Nanobody mutations at a site on the small subunit of assimilatory nitrite reductase

A protein surface that mixes nonpolar side chains, exposed backbone and charged groups poses a chemical problem: a binder must cover the greasy parts while compensating the polar groups that it takes out of water. The target here, the small subunit of assimilatory nitrite reductase (NAD(P)H) from Pseudomonadota, presents such a site, built from strands, loops and a short stretch of helix.

Target sequence: MSNLATDYPAETTPAHHEDWLPIGHLDDIPRQGARVVARPEGDDIAIFRTADDALFAIGNRCPHQGGPLDQGLVHGHRVTCPLHGWRIQLEQGEAVAPDQGCVPRFPIRRDDRGNLYVRLTPVDAVKDAPET

Starting nanobody: QVQLVESGGGLVQAGGSLKVSCAASGRTIRFFNVAWFRQAPGKEREFVSGITRGGSTDYADSVKGRFTISRDNTKNTVSLQMDSLKPEDTAVYYCAALLLSSDDLRRPSRWVYWGQGTQVTVSS

Co-folded model of the target and the binder:
Amino acid sequence: MSNLATDYPAETTPAHHEDWLPIGHLDDIPRQGARVVARPEGDDIAIFRTADDALFAIGNRCPHQGGPLDQGLVHGHRVTCPLHGWRIQLEQGEAVAPDQGCVPRFPIRRDDRGNLYVRLTPVDAVKDAPET
Amino acid sequence: QVQLVESGGGLVQAGGSLKVSCAASGRTIRFFNVAWFRQAPGKEREFVSGITRGGSTDYADSVKGRFTISRDNTKNTVSLQMDSLKPEDTAVYYCAALLLSSDDLRRPSRWVYWGQGTQVTVSS
């Protein structure tokens, strides 16, 4: 049994979180690309796969004007929004300076066979935005 | 989680029609991509038809023009209307569901949730 220790972007507190939701397989996500998962409420979740095979799950709506991040350019651990070119750092879901803003982050993991799992409750929902 | 249950299978004469349905419980089917696969004895499971969350459809060449996939989010079902049936259509038909978006619905290994299957038998 293995979890990808580097793929979980924040601390894991499983005792209080929803069960892991099976969503699909790693092979569905192209490297330097993304696929989406719908939620009952809120924006879609974009699941990014970087060139170095790291996975990140963030809200799909760019903090600037809501551009679809899943259609953005993925380079390194950043995605560039297709509307106005804001760059979002994938580990924390935060805009790269000098821009400001964030998107929710979601727990994501894969198993030994490449199956993917997500939780639909964002990581640390209470502190998901810094004060302005 | 979602549970899928197929129904509507049975015995039909060649040239006849049959409708199989996939009922979801636990979660609404409207957020899922859904596909039908089939498996005849001694053969690998093969793609029949799929419908994305957004309503785009795909059909295997062998069934195109004869089969119609449809989604009914009110009844939480996806159905496959099978017309002009041939003995070669005889198989167990499986419903599958997938939350993650995909631009290739045809690979059975990519699907997460599976029903138990319903037998369709077409006699000559």

All structures, and all verdicts on whether a mutation helps or harms binding, are computed rather than measured. Numbering is sequential along each chain and follows no antibody scheme.

At the start, the binder's CDR3 loop lies against the target's strands, where its L100 and S101 form backbone hydrogen bonds with target I23 and V36. CDR1 reaches target L21 and A38 to P40. Binder R53, D103 and R110 form salt bridges with target D44, R35 and D28, respectively. Every mutation is in the binder, and each trial is built on and compared with the best design so far.

Trial 1. With R27L in CDR1 and S102A in CDR3, the modelled interface deteriorates. Binder R27 rested against target L21, whereas leucine finds no lasting partner. Alanine at 102 only grazes target R35, and binder Y113 loses its hydrogen bond to the backbone of target P22. Either mutation could be responsible, and neither is kept.

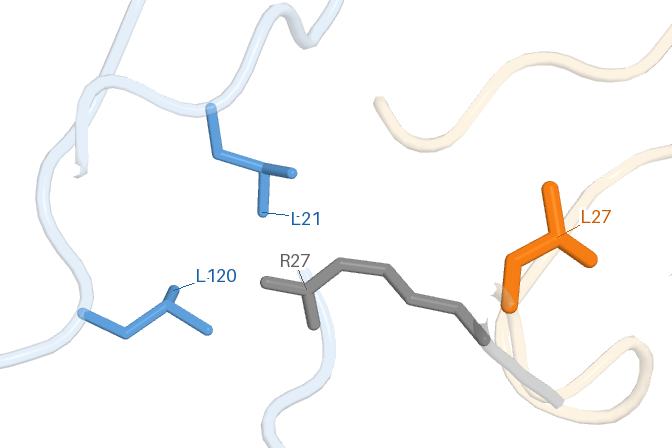
R27L near target L21 and L120, with the old side chain in gray, the new one in orange and target residues in blue. In every panel, a dashed line is a polar contact in that particular model; the description keeps to bonds found in a majority of the models.

Trial 2. D103P in CDR3 improves the modelled interface and is carried forward. The aspartate's salt bridge with target R35 gives way to proline packing against the same residue, while binder R110 gains contact with target H25 and a salt bridge to target D27. Proline restricts the backbone, so it may favor a loop shape worth more than the lost charge pair.

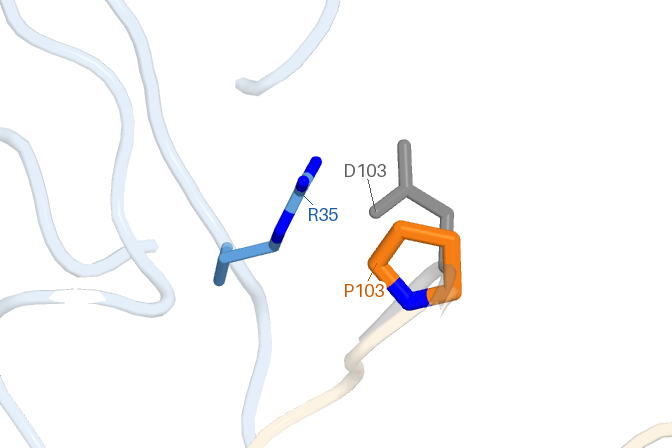
D103P beside target R35.

Trial 3. F31L in CDR1 is paired with P103S, and the modelled interface improves, so both are kept. Leucine retains target A38 and P40 but lets go of R39, and neighboring binder R30 gains a hydrogen bond to the backbone of target P40. Serine at 103 hardly reaches target R35. The smaller residue at 31 may let CDR1 settle, although this trial alone cannot assign the credit.

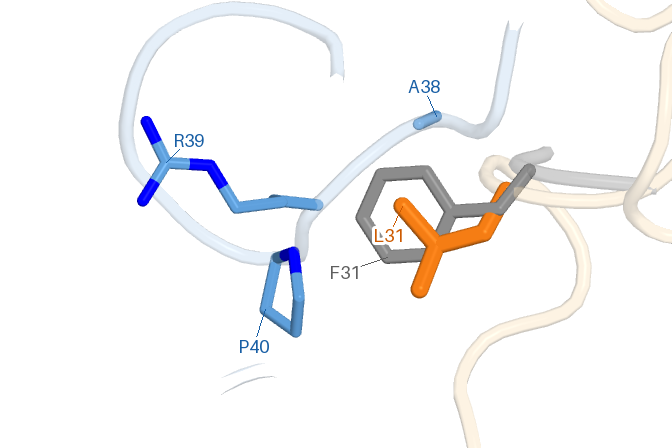
F31L with target A38, R39 and P40.

Trial 4. Under R53F in CDR2 and R110E in CDR3, the modelled interface deteriorates sharply, and both are discarded. The arginines had paired with target D44 and D28. The variant cannot be placed reliably, so its contacts are unknown. Plausibly, removing one positive charge and reversing the other spoils the match to these acidic residues.

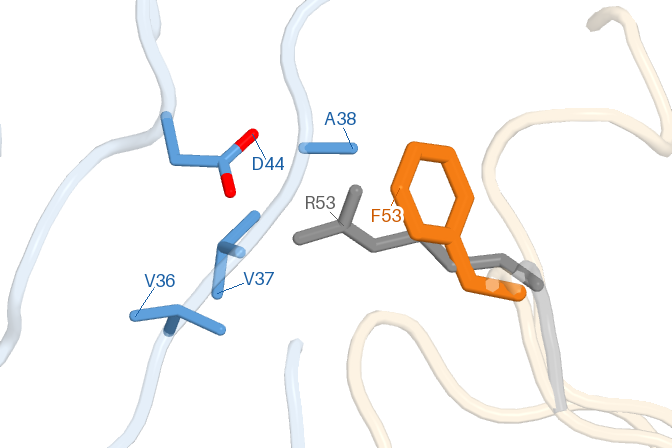
R53F laid onto the earlier design's pose, with target V36, V37, A38 and D44.

Trial 5. L99V and S102N make the modelled interface deteriorate greatly and are dropped. Valine keeps target I23 but exchanges L21 for V37. Asparagine loses the hydrogen bond that binder S102 now makes to target D28, and binder R30 loses its bond to target P40. Both mutations look conservative, yet they change reach and shape, and their effects cannot be separated here.

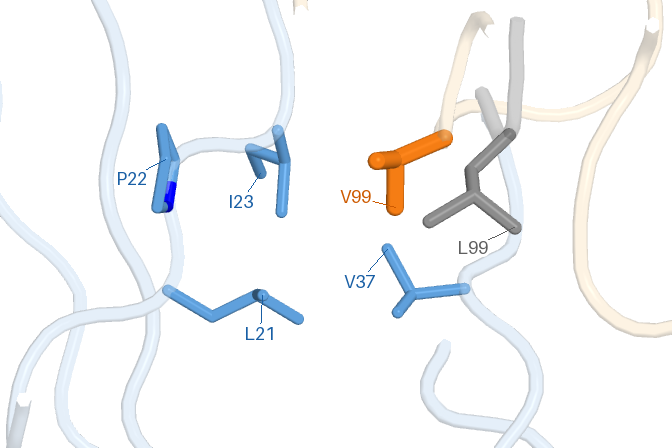
L99V among target L21, P22, I23 and V37.

Trial 6. R27T with S102W brings a large deterioration of the modelled interface, and neither stays. Threonine gives up the contact with target L21, while tryptophan leans on target R35 in place of serine's hydrogen bond to target D28. As in trial 1, the two positions change together, so their shares of the loss are unknown.

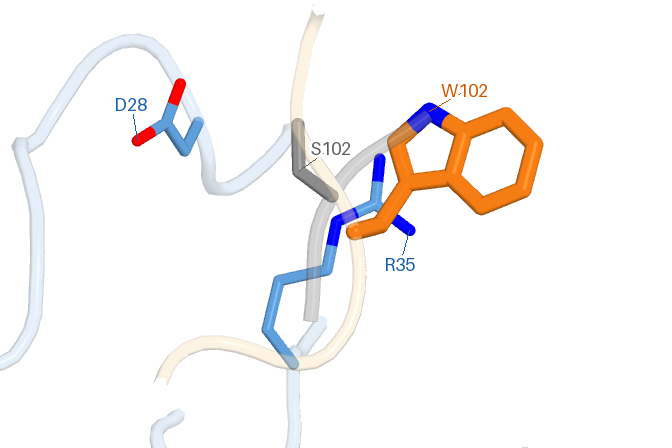
S102W with target D28 and R35.

Trial 7. After N33I in CDR1, the modelled interface deteriorates, so asparagine remains. Neither side chain holds a contact with the target, and direct contacts therefore do not explain the result. Binder R110 loses its salt bridge with target D28, which suggests an indirect effect on how the loops sit.

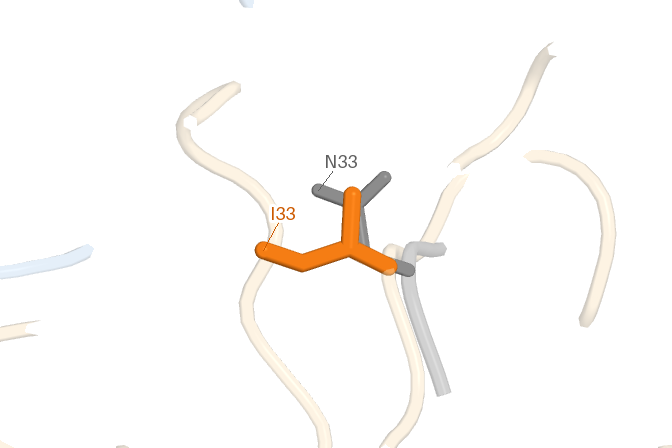
N33I, with no target residue close enough to be drawn.

Trial 8. R53L and L100E are made together; the modelled interface deteriorates severely, and both are rejected. No dependable arrangement of the complex emerges. Binder L100 had nestled among target I23, G24, I29, R35 and V37, a largely nonpolar setting where a carboxylate is probably costly to bury. The loss of the charge at 53 could also account for the outcome.

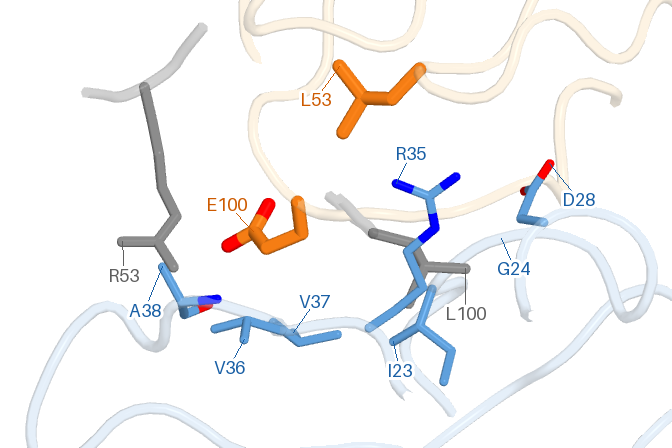
L100E and R53L with target I23, G24, D28, R35, V36, V37 and A38.

Trial 9. With L31D and S102L, the modelled interface deteriorates, and the pair is set aside. Aspartate touches target A38 but no longer P40, binder R30 loses its hydrogen bond, and binder R27 shifts from target L21 toward A38 and P40. Leucine at 102 meets target D28, but its side chain cannot hydrogen bond. A charge beside nonpolar residues and a hydrocarbon beside an acid may both be poor matches.

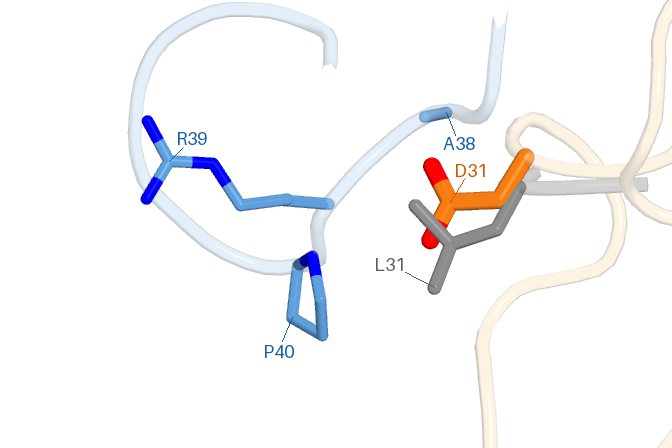
L31D near target A38, R39 and P40.

Trial 10. L31Y alone causes the modelled interface to deteriorate sharply, so leucine stays. Tyrosine adds contact with target R39 to those with A38 and P40, but the hydrogen bond from binder R30 to target P40 disappears. The ring may hold CDR1 in a position that prevents this bond. Touching more of the target need not help.

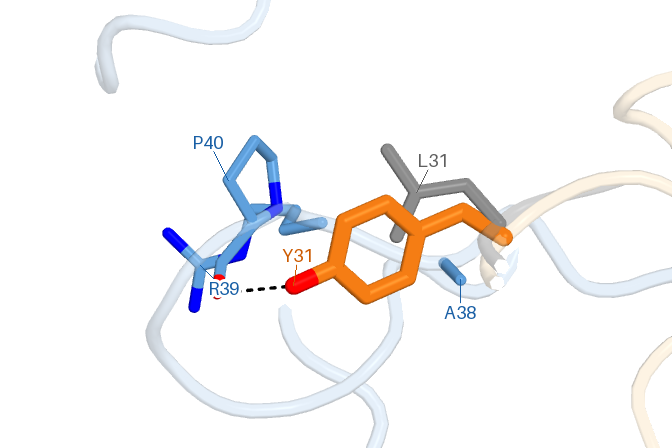
L31Y alongside target A38, R39 and P40.

Trial 11. When R110K is introduced, the modelled interface deteriorates, and arginine is retained. Lysine preserves the salt bridge to target D28 but loses contact with target D27. Positive charge alone seems insufficient, perhaps because arginine's broad guanidinium group spans adjacent acids better than lysine's compact amine.

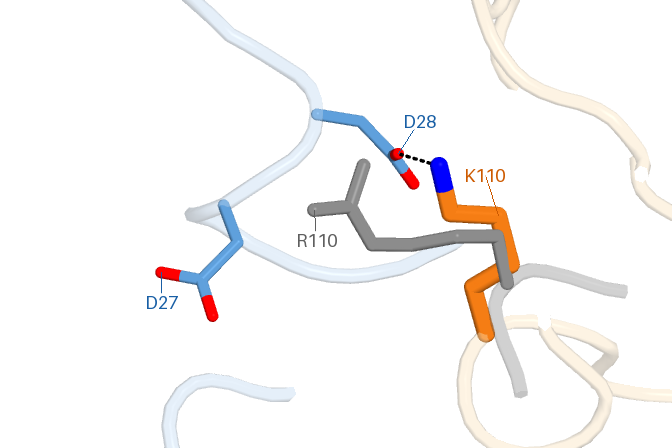
R110K facing target D27 and D28.

Trial 12. R53L, now on its own, makes the modelled interface deteriorate greatly and is discarded. Arginine touched target A38 and paired with target D44, while the shorter, neutral leucine keeps hold of neither. This supports a need for reach and positive charge at 53. It also means that trial 8 cannot be blamed on L100E alone.

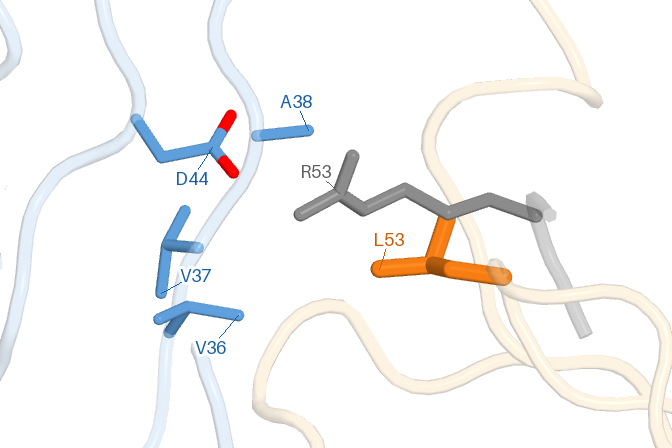
R53L with target V36, V37, A38 and D44.

Trial 13. L99S and L100V produce a severe deterioration of the modelled interface, so both leucines remain. The variant's position on the target is too uncertain to read contacts from. The leucines had covered a patch including target L21, I23, I29 and V37, which a small polar serine and a shorter valine probably cannot fill.

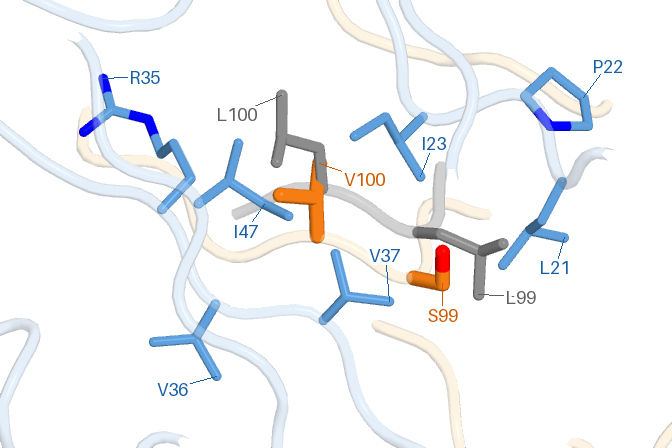
L100V and L99S with target L21, P22, I23, R35, V36, V37 and I47.

Trial 14. With V112A in CDR3, the modelled interface deteriorates, and valine is kept. Both side chains contact target P22, so the contacts offer little explanation. Alanine may simply cover less of the proline ring.

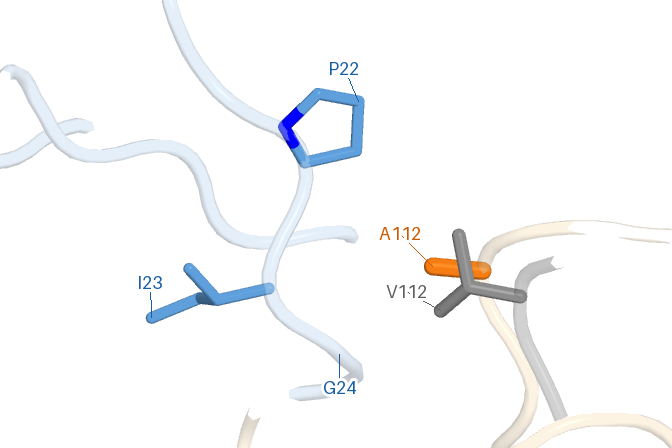
V112A next to target P22, I23 and G24.

Trial 15. L31F restores the starting residue, and the modelled interface deteriorates steeply, so leucine again remains. Like tyrosine, phenylalanine adds contact with target R39 while binder R30 loses its hydrogen bond to target P40. This single reversal points to F31L as the helpful mutation in trial 3.

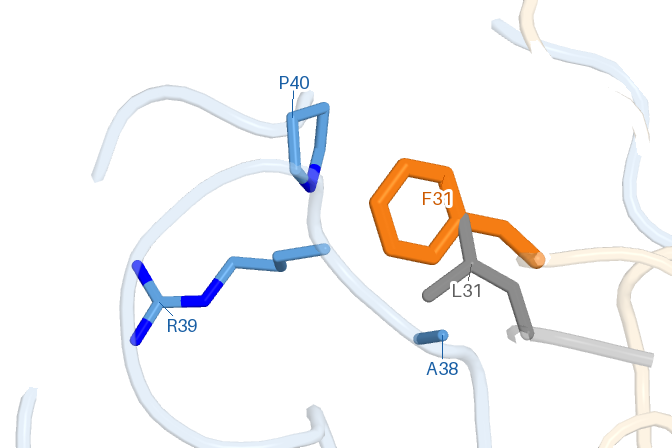
L31F beside target A38, R39 and P40.

Trial 16. L98V and S103P, both in CDR3, improve the modelled interface and are carried forward. Position 98 only brushes target I23 and G24 before and after, and position 103 trades a glancing contact with target R35 for one with D28. Their neighbors change more: binder L99 takes over target V37 from binder L100, and binder S101 and S102 settle against target V36 and R35, although binder Y113 loses its hydrogen bond to target P22. The gain may come from a reshaped loop, but neither mutation is isolated.

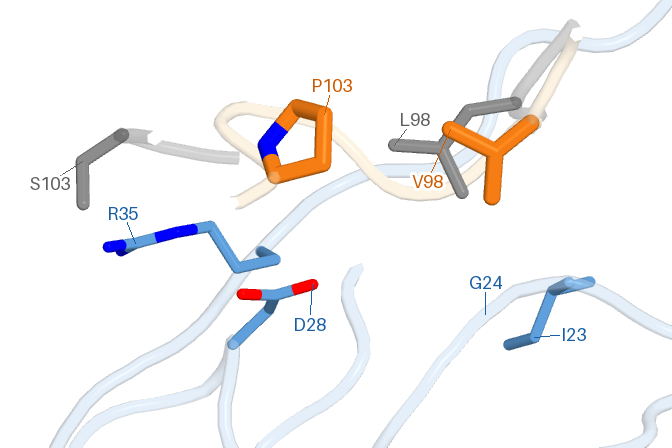
L98V and S103P with target I23, G24, D28 and R35.

The best design overall is that of trial 16. It differs from the start by F31L, L98V and D103P, and its modelled interface is greatly improved and confidently predicted.

Final sequence: QVQLVESGGGLVQAGGSLKVSCAASGRTIRLFNVAWFRQAPGKEREFVSGITRGGSTDYADSVKGRFTISRDNTKNTVSLQMDSLKPEDTAVYYCAAVLLSSPDLRRPSRWVYWGQGTQVTVSS

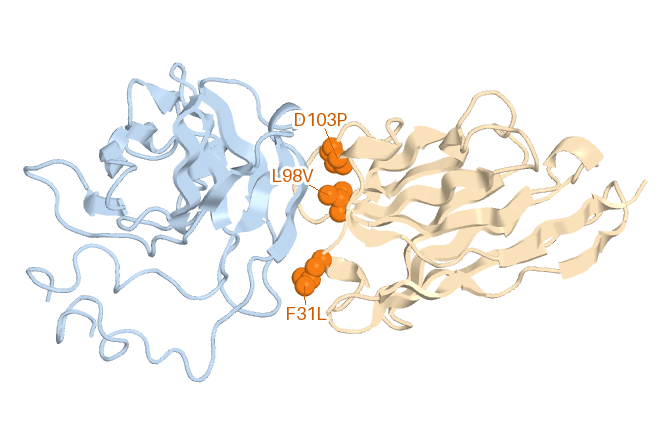
The final complex, with the target in pale blue, the binder in pale orange and the side chains that differ from the start as orange spheres.

Against this target, the predictions favor a nonpolar center flanked by arginines. Binder L99 and L100 cover the patch around target I23, the backbones of binder L100 and S101 pair with the target's strands, and binder V112 covers target P22. Binder R53 meets target D44, and binder R110 meets target D27 and D28, where even lysine does less well.

At binder position 31, the predictions prefer leucine to an aromatic ring, apparently because it lets binder R30 bond to the target backbone. They favor proline over aspartate at 103, and valine at 98 in company with that proline. They also support keeping binder N33 and, on the evidence of paired mutations only, R27 and S102. The changes they disfavor most are removing the charge at 53, placing a ring at 31, and combinations that shorten the central leucines or make them polar.